Designing a Nanobody Against a Guanylate Cyclase Domain-Containing Protein

The target is a guanylate cyclase domain-containing protein from unclassified Hyphomicrobiales, or possibly one domain of it. The site spans several helices and neighbouring loops.

Target sequence: MTVILSLDVVGYTKMLRADERGTLRAMGWIRRELGEPALARHRGKPIKIMGDGAIVEFESVHEAAVWAMDFQRAVRLADKRNNVGQPVVSRISIALADLIVAGDERYGEGLNFAVRLQEVSPPGGVCVSEAVWYNLRSDMRERFLDAGFFHVKNIEEPVRGYFWTIENDPPQVAKPGEAPAIPFPAKARLEPQG

Starting nanobody: EVQLQASGGGLVRPGGSLRLSCAASGFTFSIYIMMWVRQAPGKGLEWVSAIFLSGSGTSYADSVKGRFTISRDNAKNTLYLQMNSLKPEDTAVYYCAKFDFGSSGGGFDYWGQGTQVTVSS

Numbering is sequential along each chain rather than by an antibody scheme. Every structure and outcome here is a computed prediction, not a laboratory measurement. Each step makes substitutions in the working design, the best binder so far, which is initially the starting nanobody.

1. Are Y32W and F52L together predicted to favour binding or disfavour it? Result: Predicted to disfavour it. Binder Y32 originally lies against target R41, and binder F52 against target W29, L34, L77 and A78. The variant cannot be placed reliably, and neither substitution can be singled out.

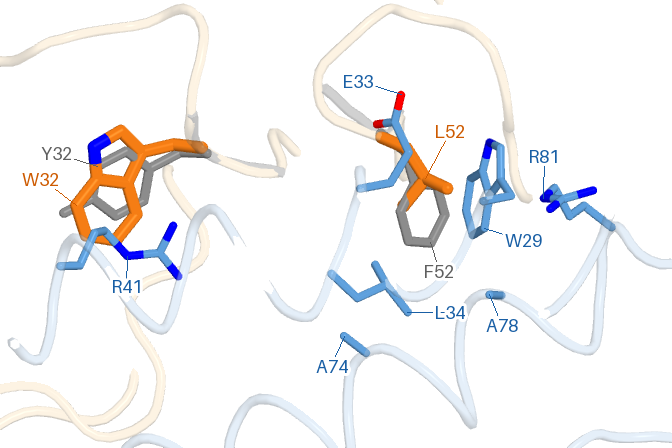
F52L and Y32W overlaid on the earlier pose, with old side chains gray, new ones orange and target residues, including W29, L34 and R41, blue. Throughout, dashed lines are the polar contacts of just the one model drawn; a bond that most other predictions lack is treated as absent in the text.

2. Is the I31W, L53D variant expected to keep, gain or lose binding? Result: Expected to lose binding. The original residues touch target R41 and E33, respectively, and hydrogen-bond to them through the binder backbone. No dependable pose emerges; the aspartate might repel target E33.

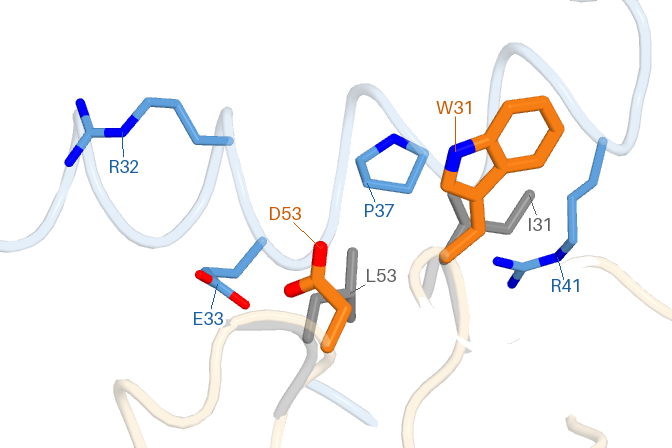
I31W and L53D overlaid on the earlier pose, near target E33, P37 and R41.

3. Is L53R with G57D favourable or unfavourable for predicted binding? Result: Neither; it looks neutral and is not kept. Binder R53 forms a salt bridge with target E33, while binder D57 hydrogen-bonds to target W29 and pairs with target R81. However, the binder shifts and its CDR1 loop loses target R41, perhaps cancelling those gains.

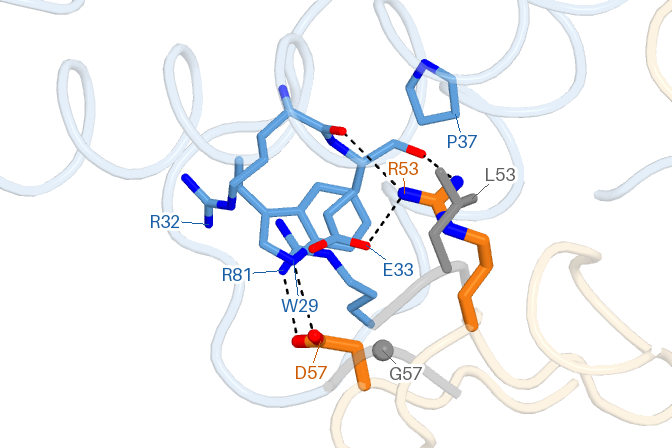
L53R and G57D with target W29, R32, E33 and R81.

4. Is F52G predicted to strengthen or weaken binding? Result: Predicted to weaken it. Glycine removes the CDR2 ring nestled among target W29, L34, L77 and A78, and the binder's placement becomes uncertain. Covering this hydrophobic patch probably helps anchor it.

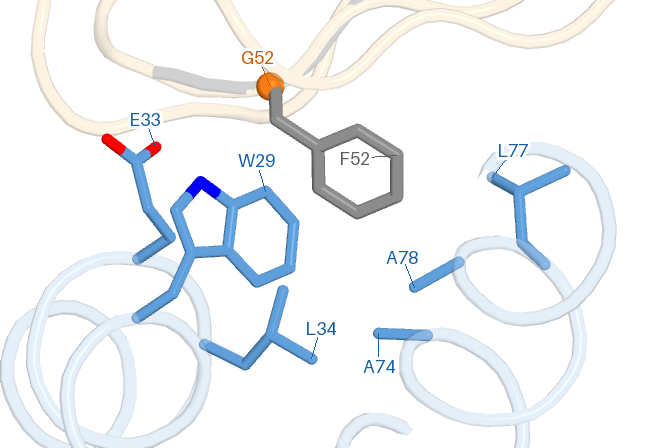
F52G overlaid on the earlier pose, among target W29, L34, L77 and A78.

5. Were the binder to carry I31K and G57D, how would it fare? Result: Likely better, and both enter the working design. Binder K31 keeps the backbone hydrogen bond to target R41. Where glycine only grazed target W29, binder D57 hydrogen-bonds to it and forms a salt bridge with target R81, although binder S54 and S56 lose hydrogen bonds. Retaining target R41 may distinguish this from step 3, but neither substitution is tested alone.

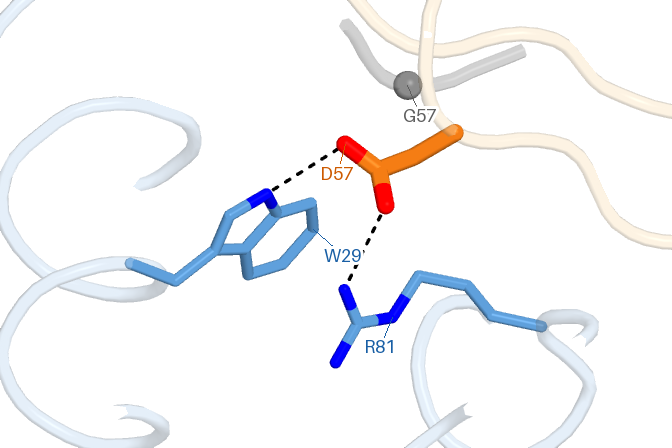
G57D with target W29 and R81.

6. Do F52W and G106S favour or disfavour modelled binding? Result: They disfavour it. Tryptophan meets the same hydrophobic patch as phenylalanine, and the CDR3 serine makes only glancing contacts. The pose moves, separating binder A50 from target L77, possibly because of added bulk at either position.

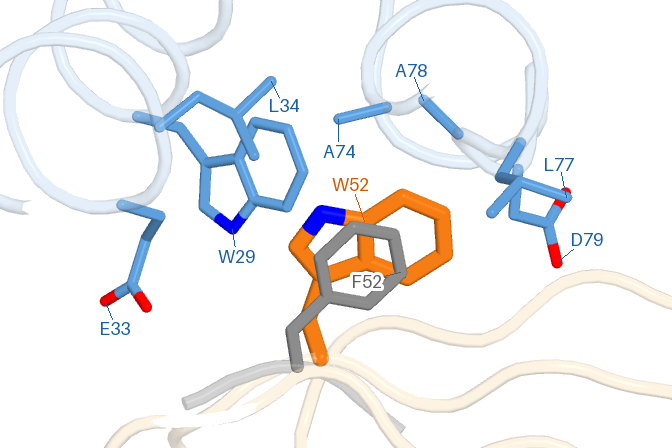
F52W among target W29, L34, L77 and A78.

7. Should the D57W, T58I variant keep, gain or lose binding? Result: It is predicted to lose a great deal. Tryptophan cannot reproduce the aspartate's salt bridge to target R81, whereas binder T58 had no lasting contact. The lost charge is a plausible cause, but no trustworthy pose supports it.

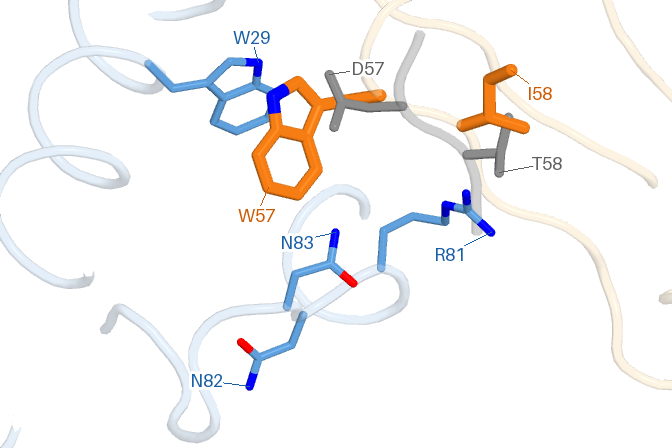
D57W and T58I near target W29, R81 and N82.

8. Is F101P with S104E favourable or unfavourable for computed binding? Result: Strongly unfavourable. Binder F101 had backbone hydrogen bonds to target D70 and R143, and binder S104 bonded to target R137 and D139. The variant finds no convincing placement. Proline's missing backbone NH could matter, as could glutamate repelling target D139.

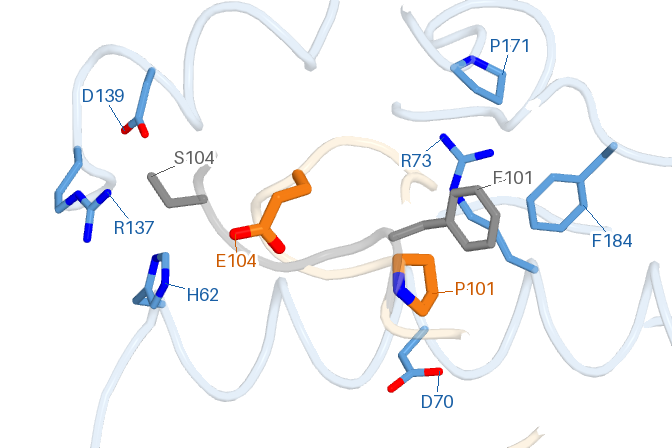
F101P and S104E near target D70, R73, R137 and D139.

9. Is S59K predicted to strengthen or weaken binding? Result: Predicted to strengthen it greatly, so it joins the working design. This CDR2 serine hydrogen-bonded to the backbone of target L77. Lysine lies along target L77 and A78 and bonds to the latter's backbone, suggesting that its long hydrocarbon stem and polar tip both suit this surface. As the pose adjusts, binder S54 regains a hydrogen bond to target E33, and binder D57 pairs with target K80.

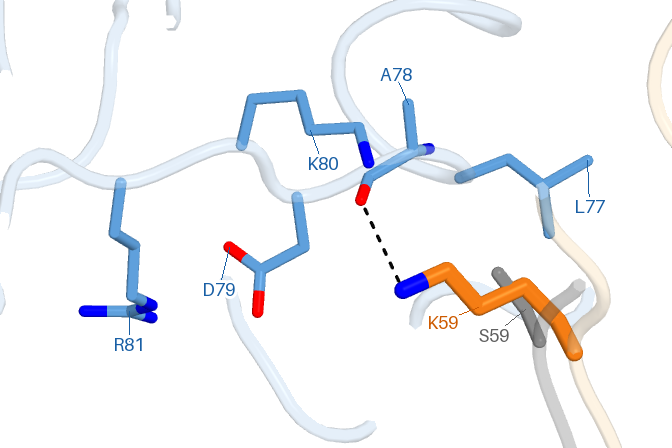
S59K with target L77, A78 and K80.

10. How would G105W fare relative to the working design? Result: Likely much worse. This CDR3 glycine only brushes target R143 and Q172, and tryptophan makes no persistent contact. The contacts do not explain the drop; the loop may need glycine's flexibility.

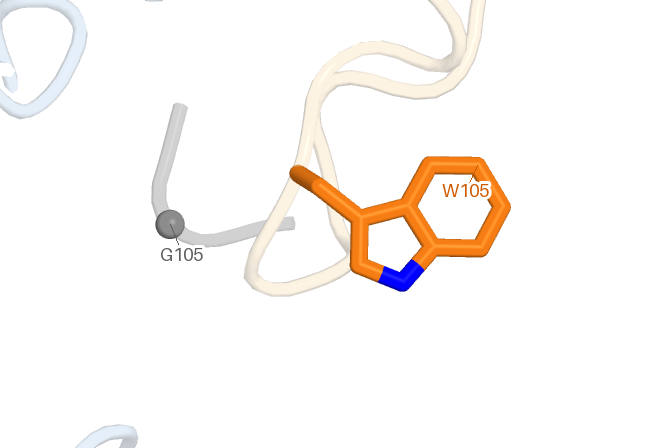
G105W with the old binder overlaid on the new pose and no target residue close enough to draw.

11. Do K59S and G106F favour or disfavour predicted binding? Result: They strongly disfavour it. Serine gives up lysine's contacts with target A78, while phenylalanine trades a backbone hydrogen bond with target Q172 for contact with target R143. Undoing step 9 probably contributes, leaving the effect of G106F unclear.

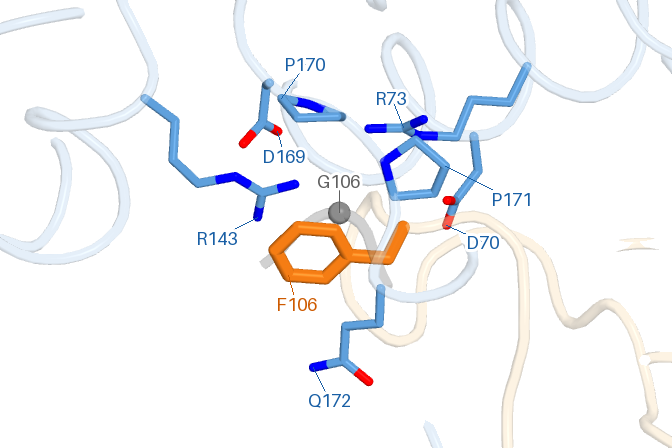
G106F near target R143, P171 and Q172.

12. Is A50V expected to keep, gain or lose binding? Result: Expected to lose it substantially. Valine in CDR2 meets target L77 more fully than alanine does, but binder K59 and F99 both lose that leucine as the pose changes. The branched side chain may crowd out more useful contacts.

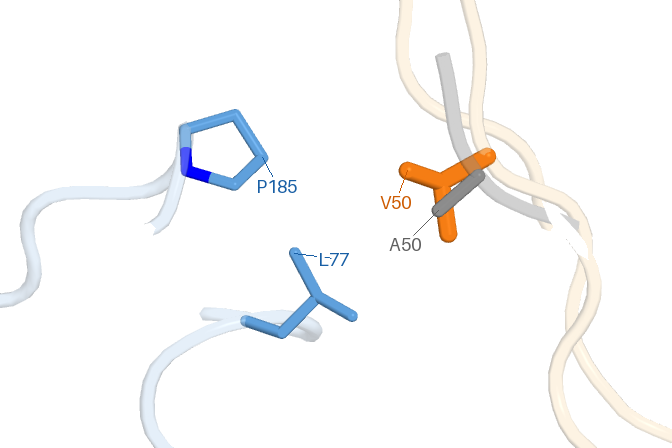
A50V with target L77 and P185.

13. Is F101M favourable or unfavourable for modelled binding? Result: Highly unfavourable. The ring rested against target R73, P171 and F184. Methionine instead meets target L34, A38, D70 and A74, and the position's backbone hydrogen bonds disappear. Binder F99 also loses contacts, suggesting that the ring helps position CDR3.

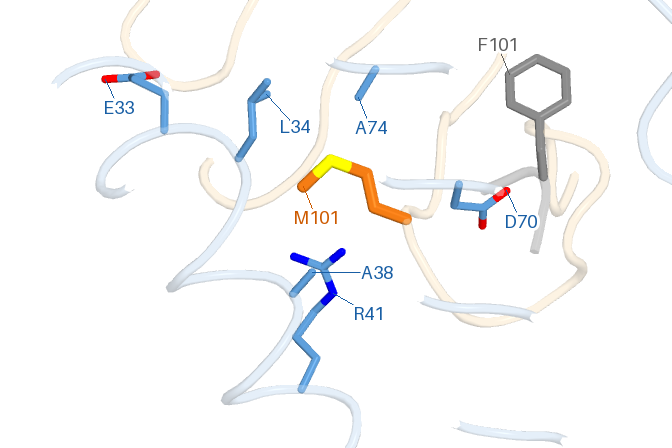
F101M with the old binder overlaid on the new pose, near target L34, A38, D70 and A74.

14. Is G102Q predicted to strengthen or weaken binding? Result: Predicted to weaken it sharply. This CDR3 glycine hydrogen-bonds through its backbone to target D70 and R143. With glutamine the pose is uncertain, perhaps because a side chain obstructs that close approach.

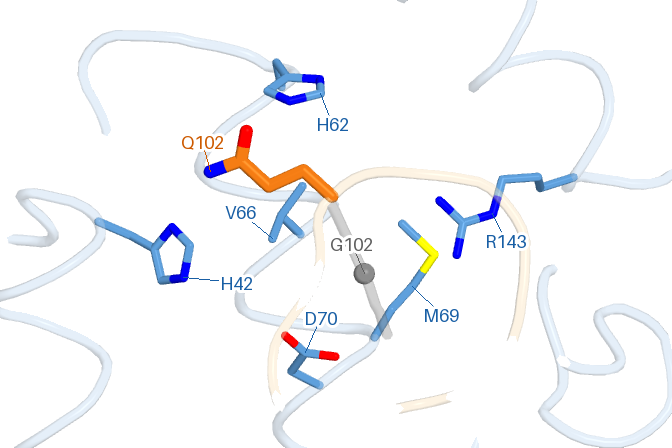
G102Q overlaid on the earlier pose, near target V66, D70 and R143.

15. Were the binder to carry G102Y, how would it fare? Result: Likely far worse than the working design. Tyrosine also yields no reliable pose. Similar losses with two different side chains suggest that bonding to target D70 and R143 depends on glycine's size or flexibility.

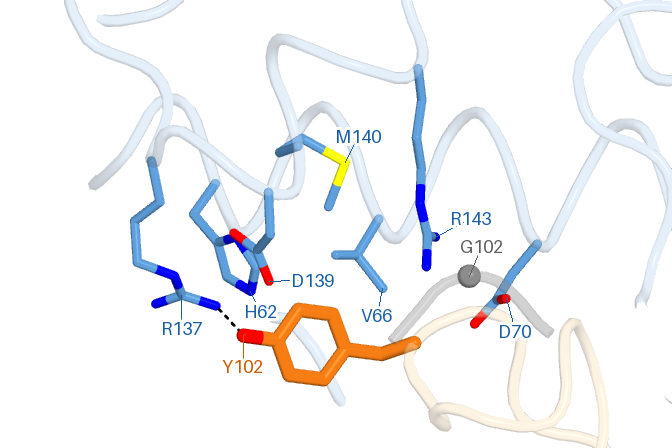
G102Y near target V66, D70, M140 and R143.

16. Do K59S and F101P favour or disfavour computed binding? Result: They heavily disfavour it. Serine again forfeits target A78. Proline touches target D70 and R73 but lacks phenylalanine's backbone hydrogen bonds and its reach to target P171 and F184. Both substitutions may contribute.

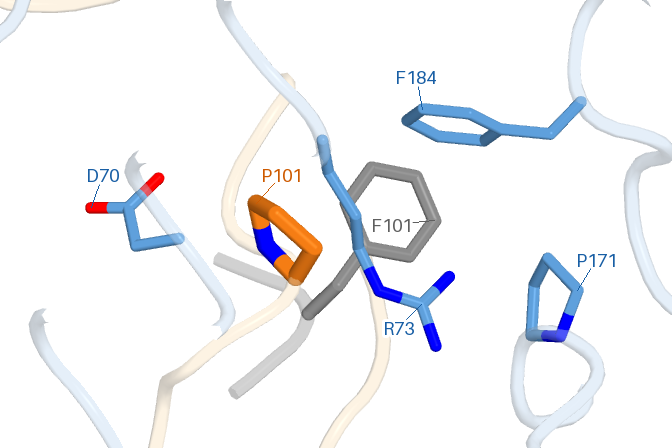
F101P with target D70, R73, P171 and F184.

17. Is the A50M, F52Y variant expected to keep, gain or lose binding? Result: A large loss is expected. Both substitutions enlarge CDR2 residues beside target L77. Crowding would fit step 12, but without a credible pose this remains an inference.

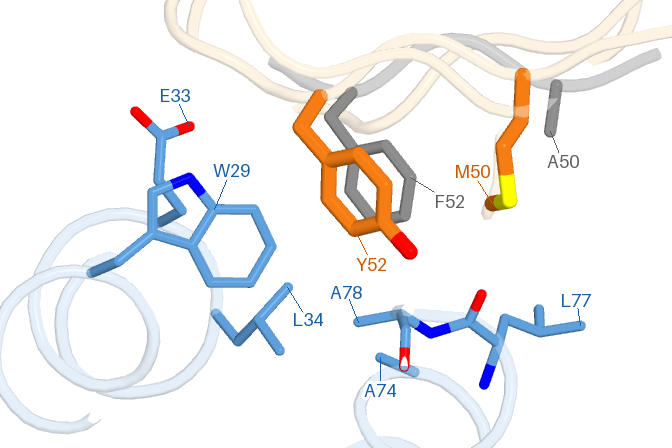
F52Y and A50M near target W29, L34, L77 and A78.

18. Is I33V favourable or unfavourable for predicted binding? Result: Very unfavourable. This CDR1 isoleucine lightly contacts target L34, A74 and L77, and valine no longer reaches the alanine. So small a change does not readily explain the loss.

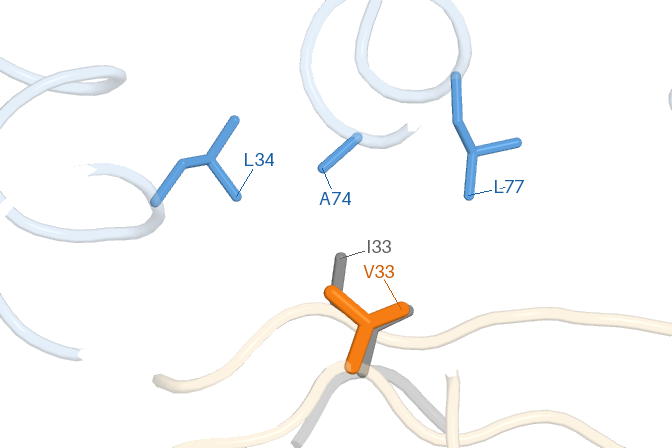
I33V with target L34, A74 and L77.

The best design comes from step 9 and carries I31K, G57D and S59K. It is predicted to bind far better than the starting nanobody, with moderate confidence in its modelled interface.

Final sequence: EVQLQASGGGLVRPGGSLRLSCAASGFTFSKYIMMWVRQAPGKGLEWVSAIFLSGSDTKYADSVKGRFTISRDNAKNTLYLQMNSLKPEDTAVYYCAKFDFGSSGGGFDYWGQGTQVTVSS

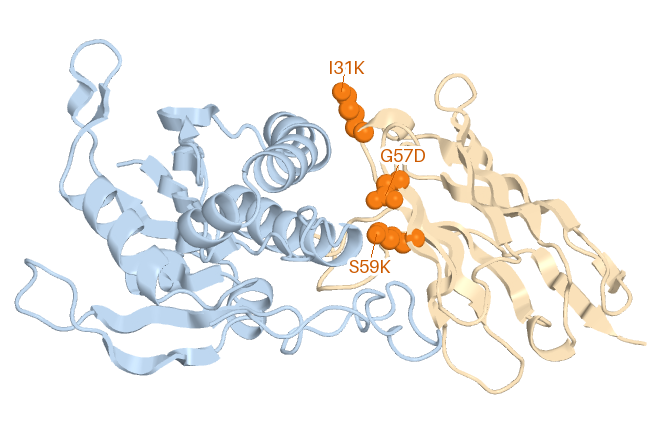
The final complex, with the target pale blue, the binder pale orange and the I31K, G57D and S59K side chains as orange spheres.

The predictions favour a binder that covers the target's hydrophobic W29, L34, L77 and A78 patch with phenylalanine at position 52 and reaches along its edge with lysine at 59, the clearest single gain. Aspartate at binder position 57, near target K80 and R81, is favoured in combination with lysine at 31, whose backbone holds target R41.

In CDR3, they favour aromatic binder F99 and F101 around target R73, backbone hydrogen bonds from binder F101 and G102 to target D70 and R143, and glycine at both 102 and 105. They also favour keeping binder I33 and a small side chain at 50. They argue against removing the ring at binder position 52 or 101, shortening 59 to serine, or adding bulk at 50, 102 or 105.